Interviewer: The target is a bacterial cytosolic protein, or possibly one domain of it: MTIGSHSHTNTKQIANRLSKIEGHVRSIKEMVLSERDCSEILIQIAAVQSALQKTGKVILEEHLEHCIVEAIREHDQKEPLDKFKDALAKFIR

The starting design is a 67-residue minibinder: DESIEFRIQKIRMVLEILRSAVEAIRQLAEEAKSESGKESLEWIADHLEGLIDELEDKLEEEEEAAQ

Computed backbone of the complex, before any changes:
């Protein structure tokens, strides 16, 4: 893939990550209905939390790349970097 | 909901992303074929370093609060 194809490739990767998380959450629901041990269920919840954090990292990396490209295209305009700073503040909260 | 430890982990993850980006951008600036390309890349790296500095200050505050 070329440099200019990030939006389509990364969207599919992010969606695939979310689809796996969705299936994992559904599996946890079935564990609860089957009355599996609480410790088993909590391990799976922790795994979903970790997967969501990794997905958030991919989204942030893509957003940063986009903001950098936009800043270059607009001849060192700081607005795209300010938007990225705002997104970081929301993610960290 | 959000513990101090969770915020510290997110700040550290963001710092890793930013430091890696600055390093890559500085290297690209050294390899730039034009002065305007070099100046644009260094301008971006400078702004990201400012954000790194702000986040390092925030990380220190959060780590002190966790003691």
């Amino acid at each position: 893939m070329t440099i200019g194809s990030h939006s389509h490739t990364n969207t599919k990767q992010i969606a695939n990550r979310l689809s796996k998380i969705e299936g994992h959450v559904r599996s946890i629901k079935e564990m609860v209905l089957s009355e599996r041990d609480c410790s088993e269920i909590l391990i799976q919840i922790a795994a979903v939390q970790s997967a969501l954090q990794k997905t958030g990292k991919v989204i942030l990396e893509e957003h940063l790349e986009h903001c950098i490209v936009e800043a270059i295209r607009e001849h060192d305009q700081k607005e795209p970097l300010d938007k990225f700073k705002d997104a970081l503040a929301k993610f960290i909260r | 909901d959000e513990s101090i430890e969770f915020r510290i982990q997110k700040i550290r993850m963001v710092l890793e992303i930013l430091r890696s980006a600055v390093e890559a951008i500085r290297q690209l600036a050294e390899e730039a074929k034009s002065e305007s390309g070099k100046e644009s890349l260094e301008w971006i790296a400078d702004h990201l370093e400012g954000l790194i500095d702000e986040l390092e200050d925030k990380l220190e505050e959060e780590e002190e609060a966790a003691q």

How does it sit on the target?

Designer: It has no reliable placement. All structures and changes in binding here come from computation, not experiment.

Interviewer: What does I17V+W43Y do to the binder?

Designer: Neither I17, in helix 1, nor W43, in helix 2, has dependable contacts to begin with. The variant ranks higher and becomes the running best. V17 lies against target K57 and E61, and Y43 against target Q77. The smaller side chains may fit more easily, though either mutation could be responsible.

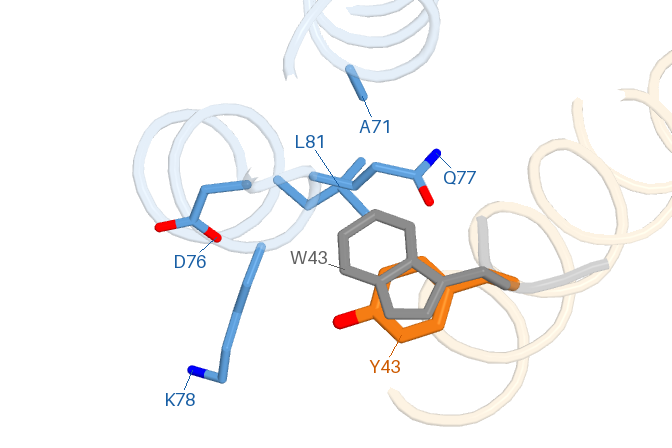
W43Y near target Q77, K78 and L81, with the old side chain gray, the new one orange and target residues blue. Each close-up shows one of several predicted models, with close polar atoms joined by dashes; the discussion ignores those that don't recur across predictions.

Interviewer: And E16N, in helix 1?

Designer: E16 forms a salt bridge with target K57. Predicted binding is weaker with the mutation, so E16 stays. Neutral asparagine finds no lasting partner, which suggests the charge pairing matters.

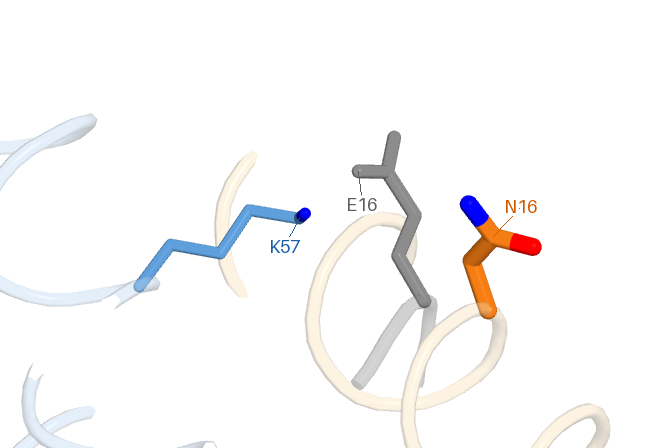
E16N beside target K57.

Interviewer: What about K10W+I11F, on the same helix?

Designer: K10 hydrogen-bonds to the backbone of target F91, I92 and R93 and rests against the first two, while I11 touches I92. This variant scores far below the running best and loses its defined placement. Lysine's amine probably suits the exposed backbone oxygens at the target's C-terminal end, and two large rings may crowd that spot.

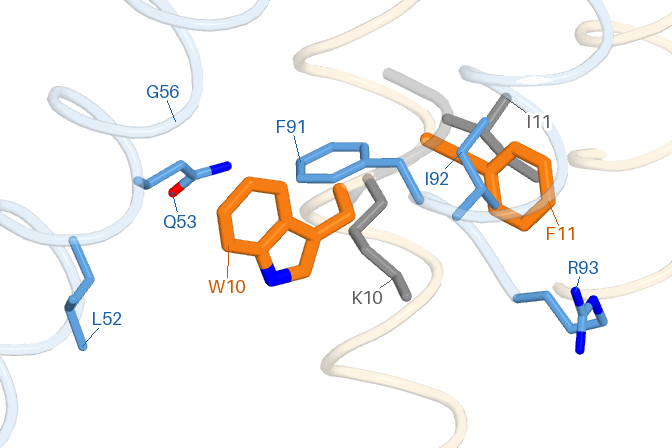
K10W+I11F with target Q53, F91, I92 and R93.

Interviewer: How does K10A+L51Y fare?

Designer: It changes that same lysine along with L51, which reaches from helix 2 to target K85 and L88. It underperforms in silico. A10 only grazes target F91, while Y51 keeps leucine's partners. Binder L18 gains target L88, and binder I44 loses target I72. The missing backbone bonds are a likely cause, though tyrosine may contribute.

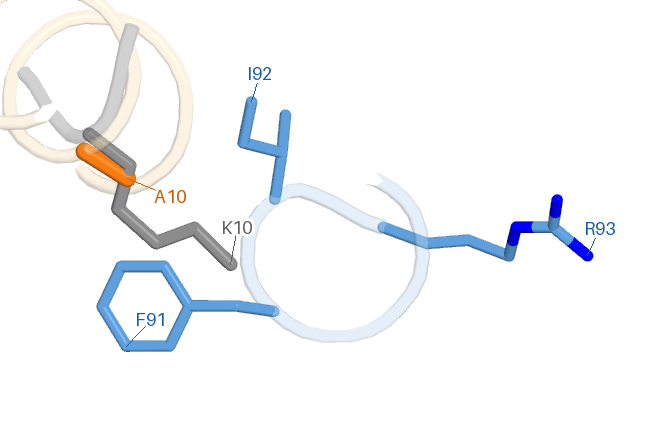
K10A beside target F91, I92 and R93.

Interviewer: What happens with E54R+K58N, in helix 2?

Designer: E54 makes a salt bridge with target K85, and K58 brushes target I92. The variant ranks far lower, with no settled position on the target. Arginine would put a positive charge beside K85, so repulsion is plausible, but the two mutations are not separated.

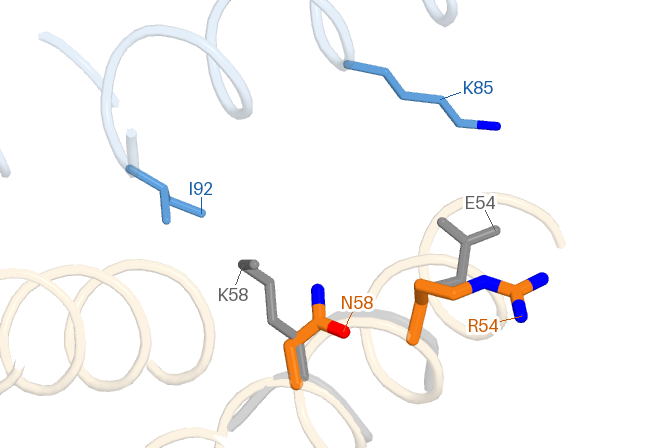
E54R+K58N with target K85 and I92.

Interviewer: And I44F?

Designer: I44, in helix 2, nestles among target I68, A71, I72 and L81. Phenylalanine is inferior by the score. It reaches target L64 and C67 but leaves I72. Binder L18 and L55 pick up target F84 and I92 respectively, while binder E54 loses its salt bridge. The ring seems to shift the interface at a net cost.

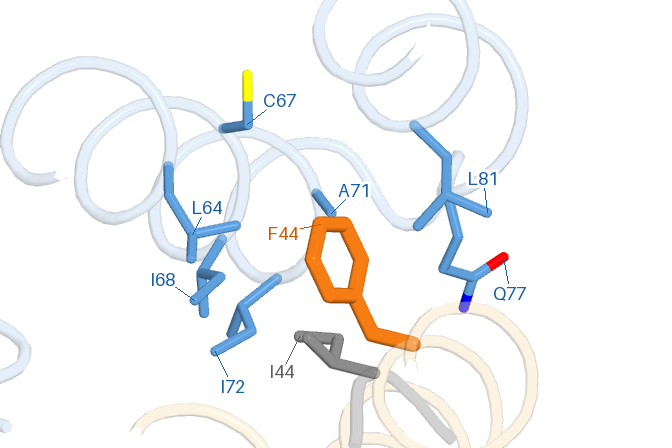
I44F among target L64, C67, I68, A71, I72 and L81.

Interviewer: What does L51R+L55A do?

Designer: L51 lies against target K85 and L88, and L55, a turn further along, just reaches target I92. Predicted binding is much weaker, and the binder can no longer be placed reliably. Adding a charge while trimming a neighboring leucine probably spoils this nonpolar face.

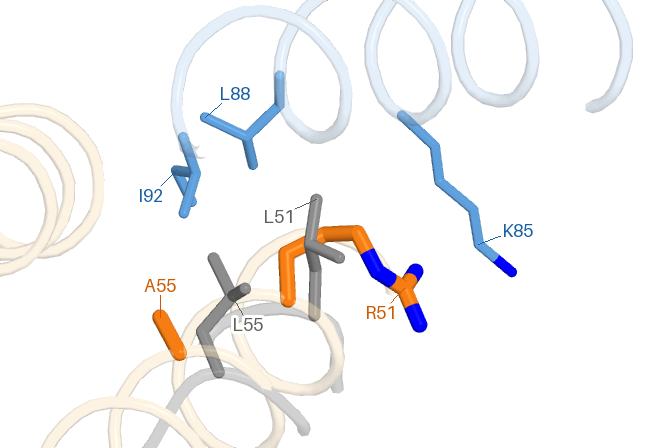
L51R+L55A with target K85, L88 and I92.

Interviewer: How about E16W+Y43N?

Designer: E16 pairs with target K57, and Y43 leans on target Q77. The variant scores below the running best. W16 touches K57 without a salt bridge, and N43 hardly reaches Q77. Either loss could explain the result.

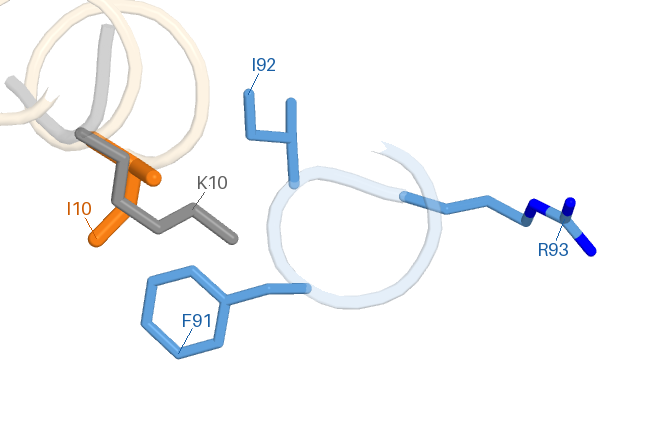
K10I beside target F91, I92 and R93.

Interviewer: And K10I+S40F, which comes just before E16W+Y43N in the order of variants?

Designer: K10 holds the target's C-terminal backbone, and S40, in helix 2, hydrogen-bonds to target Q77. Against the same running best, this variant underperforms badly in silico and has no dependable placement. Neither new side chain can form those hydrogen bonds, so both ends of the interface may suffer.

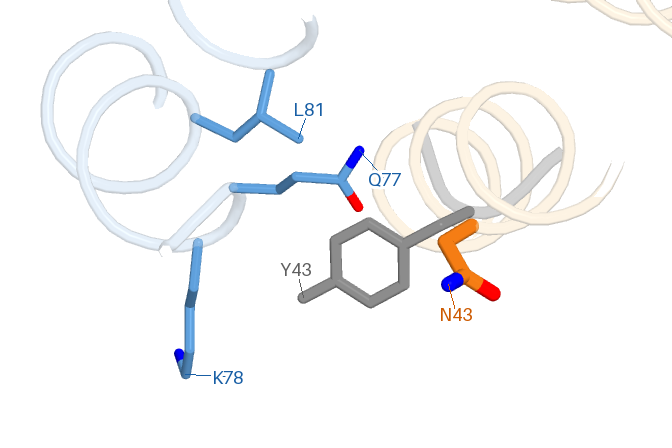
Y43N near target Q77, K78 and L81.

Interviewer: What comes of H47Y?

Designer: H47, in helix 2, rests on target L81. The variant ranks far higher and becomes the running best. Y47 keeps that contact and hydrogen-bonds to target D82 and the backbone of L81 and D82. Binder L18 gains target F84, and binder Y43 gains L81. The larger, less polar ring may seat the helix better, so the hydrogen bonds need not be the cause.

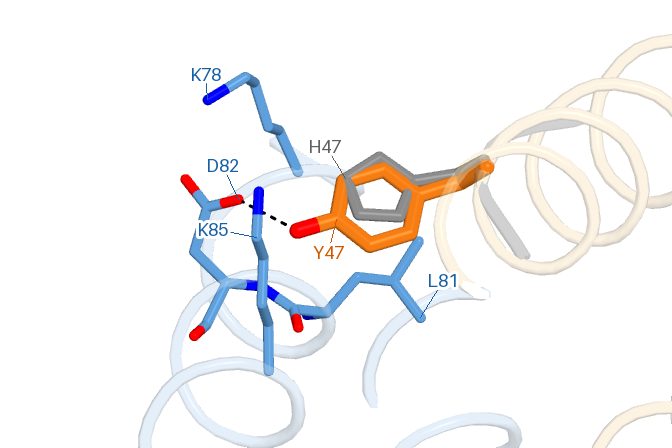
H47Y with target K78, L81, D82 and K85.

Interviewer: And S40V?

Designer: S40 still hydrogen-bonds to target Q77. Predicted binding is essentially unchanged, so the mutation is not kept. Valine lies against target I72 and Q77, perhaps trading a polar contact for nonpolar contact of similar worth.

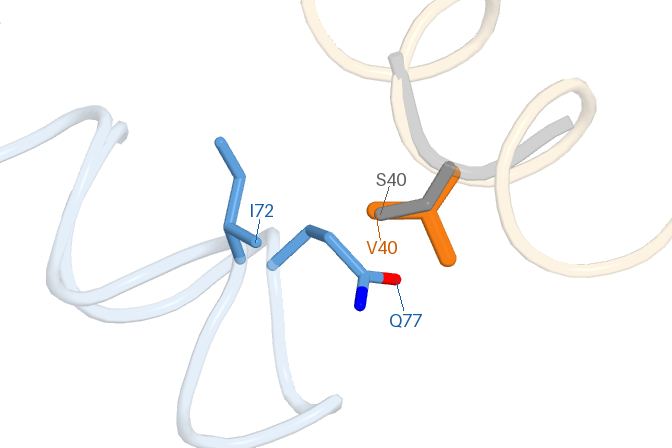
S40V beside target I72 and Q77.

Interviewer: What about V14G+S40R?

Designer: V14, in helix 1, contacts target L60, L88, F91 and I92, while S40 has its bond to target Q77. The pair outperforms the running best in silico and is carried forward. R40 hydrogen-bonds to the backbone of target A71, I72 and E74, lies against Q77 and bonds to it through its own backbone. G14 keeps only faint contacts. Binder F6 and M13 gain target Q53, and M13 also gains K54, while binder V17 loses target L60 and Y47 loses its bond to the backbone of target D82. Arginine's reach to backbone oxygens may be the benefit, or glycine may let helix 1 resettle.

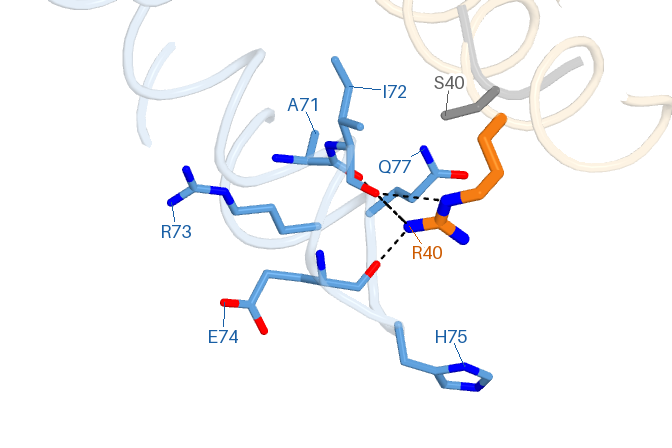
S40R with target A71, I72, E74 and Q77.

Interviewer: How does V17I+S36E compare?

Designer: V17 touches target K57 and E61, and S36, in helix 2, has no regular partner. The variant ranks about level and is set aside. I17 adds target L60, but binder E16 lies less closely against K57, so the effects may cancel. E36 stays unengaged.

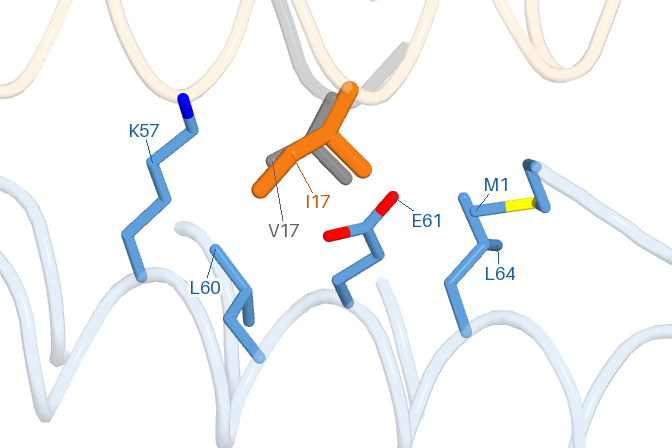
V17I near target K57, L60 and E61.

Interviewer: And S20I+I44N?

Designer: S20, in helix 1, grazes target M1, and I44 fills the patch formed by target I68, A71, I72 and L81. Predicted binding is weaker. I20 makes no lasting contact, and N44 exchanges that patch for a hydrogen bond to target Q77. As with I44F, losing isoleucine's fit is the likely cost, although S20I may share in it.

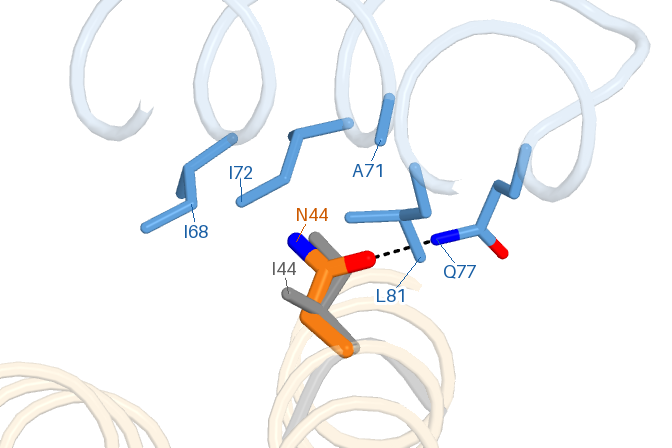
I44N among target I68, A71, I72, Q77 and L81.

Interviewer: What does E16W+A21I do?

Designer: E16 lies against target K57 and pairs with its charge, while A21, also in helix 1, meets target M1 and L64. The variant is far inferior by the score. Both new residues keep those neighbors, but the salt bridge goes, and binder F6, M13 and V17 lose target Q53, K54 and K57 respectively. Binder Y43 gains target K78, and Y47 regains its bond to the backbone of target D82. Added bulk may displace helix 1, compounding the lost charge.

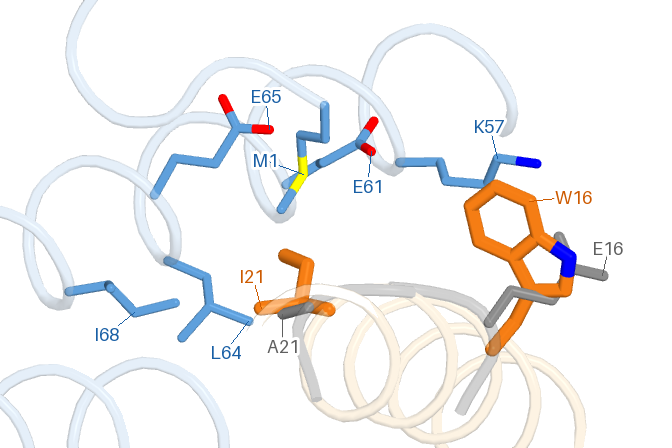
E16W+A21I with target M1, K57, E61 and L64.

Interviewer: How about E16D+L41E?

Designer: E16 has its bridge to target K57, and L41, in helix 2, touches target I72. The variant roughly ties with the running best, which stays. D16 preserves the bridge, and E41 loses I72. A shorter acid appears sufficient at 16, and the leucine contact looks dispensable.

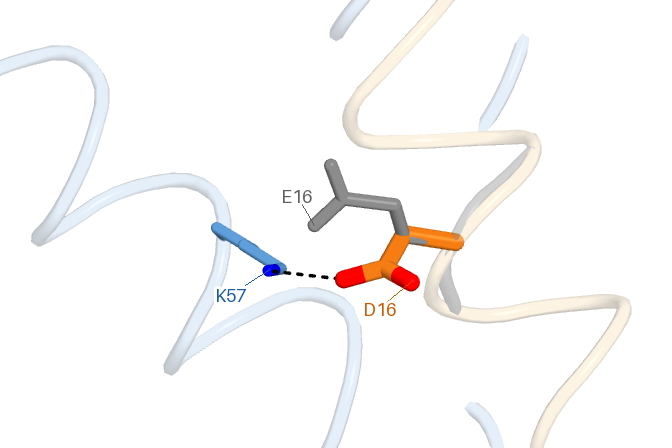
E16D beside target K57.

Interviewer: And Q9S+L41V?

Designer: Q9, in helix 1, skims target Q53, and L41 sits on target I72. Predicted binding hardly moves, and neither mutation is kept. S9 hydrogen-bonds to Q53, V41 loses I72, and binder K10 loses its bond to the backbone of target F91. These changes may offset one another.

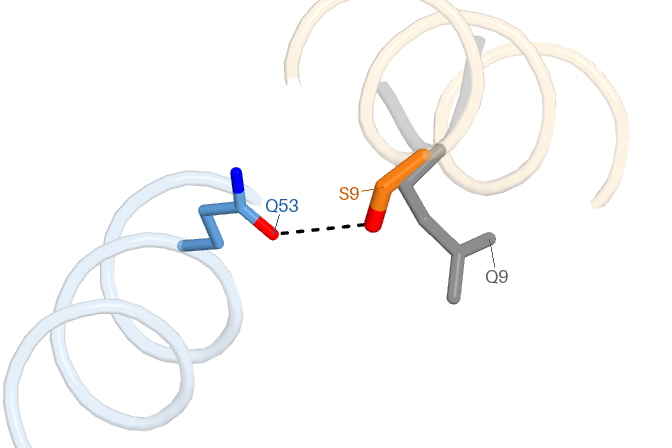
Q9S beside target Q53.

Interviewer: What happens with E16D+I25L?

Designer: E16 pairs with target K57, and I25, further along helix 1, contacts target I3 and I68. The variant scores about the same and is not adopted. D16 keeps the bridge, though close to the like charge of target E61, and L25 retains only I68. Conserving charge and nonpolar character seems enough here.

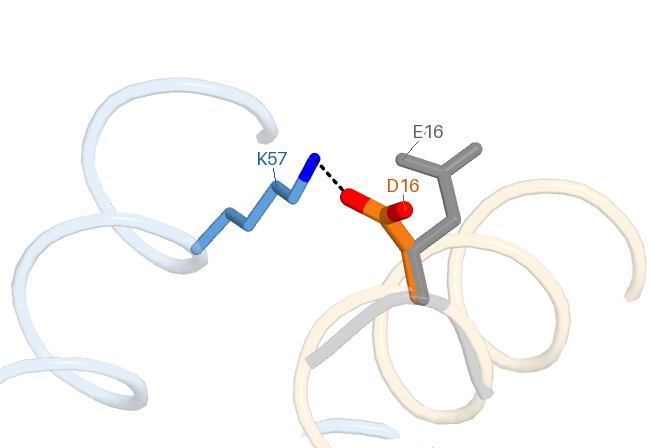
E16D with target K57.

Interviewer: And L28M+Y47F?

Designer: L28, in helix 1, lightly touches target I3, while Y47 rests on target L81 and hydrogen-bonds to D82. The ranking is about even, so the running best stands. M28 meets I3 more fully, F47 keeps L81 without the hydrogen bond, and binder K10 loses its bond to the backbone of target I92. The ring at 47 probably matters more than its hydroxyl, unless methionine masks a loss.

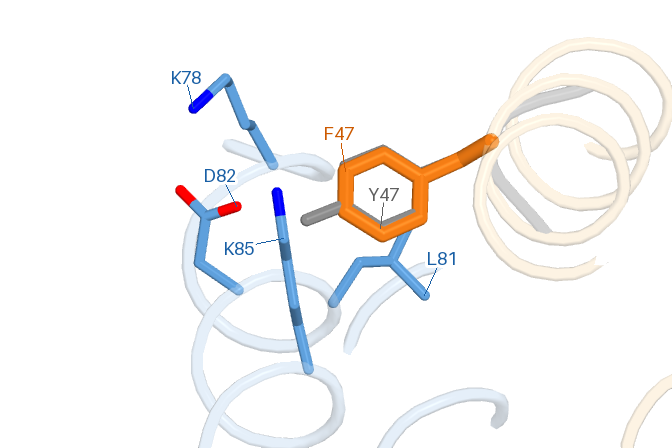
Y47F with target K78, L81, D82 and K85.

Interviewer: Which design is best overall?

Designer: The one carrying V14G+I17V+S40R+W43Y+H47Y, which ranks far higher than the start and has a confidently predicted interface: DESIEFRIQKIRMGLEVLRSAVEAIRQLAEEAKSESGKERLEYIADYLEGLIDELEDKLEEEEEAAQ

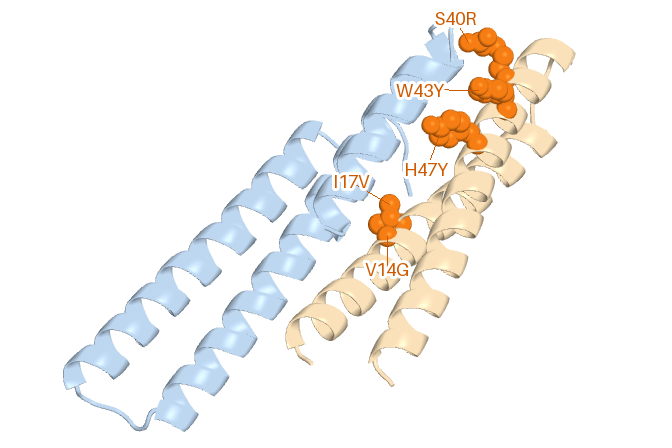
The whole final complex, with the target pale blue, the binder pale orange and side chains that differ from the start as orange spheres.

Interviewer: So what does this target want from a binder?

Designer: The predictions favor two helices presenting a nonpolar face with polar anchors around it. On the binder, that means isoleucine at 44 for the patch around target I68 and I72, tyrosine or probably phenylalanine at 47 over target L81, and leucines at 51 and 55. An acid at 16 should meet target K57.

Paired mutations suggest, less directly, lysine at 10 and arginine at 40 for exposed target backbone, glutamate at 54 for target K85, tyrosine at 43 and a small residue at 21. Binder positions 9, 25, 28, 36 and 41 appear tolerant of the changes tried. The predictions disfavor removing or reversing the charges at 10, 16 and 54, adding bulk at 21 or 44, and putting polar or charged side chains at 44 or 51.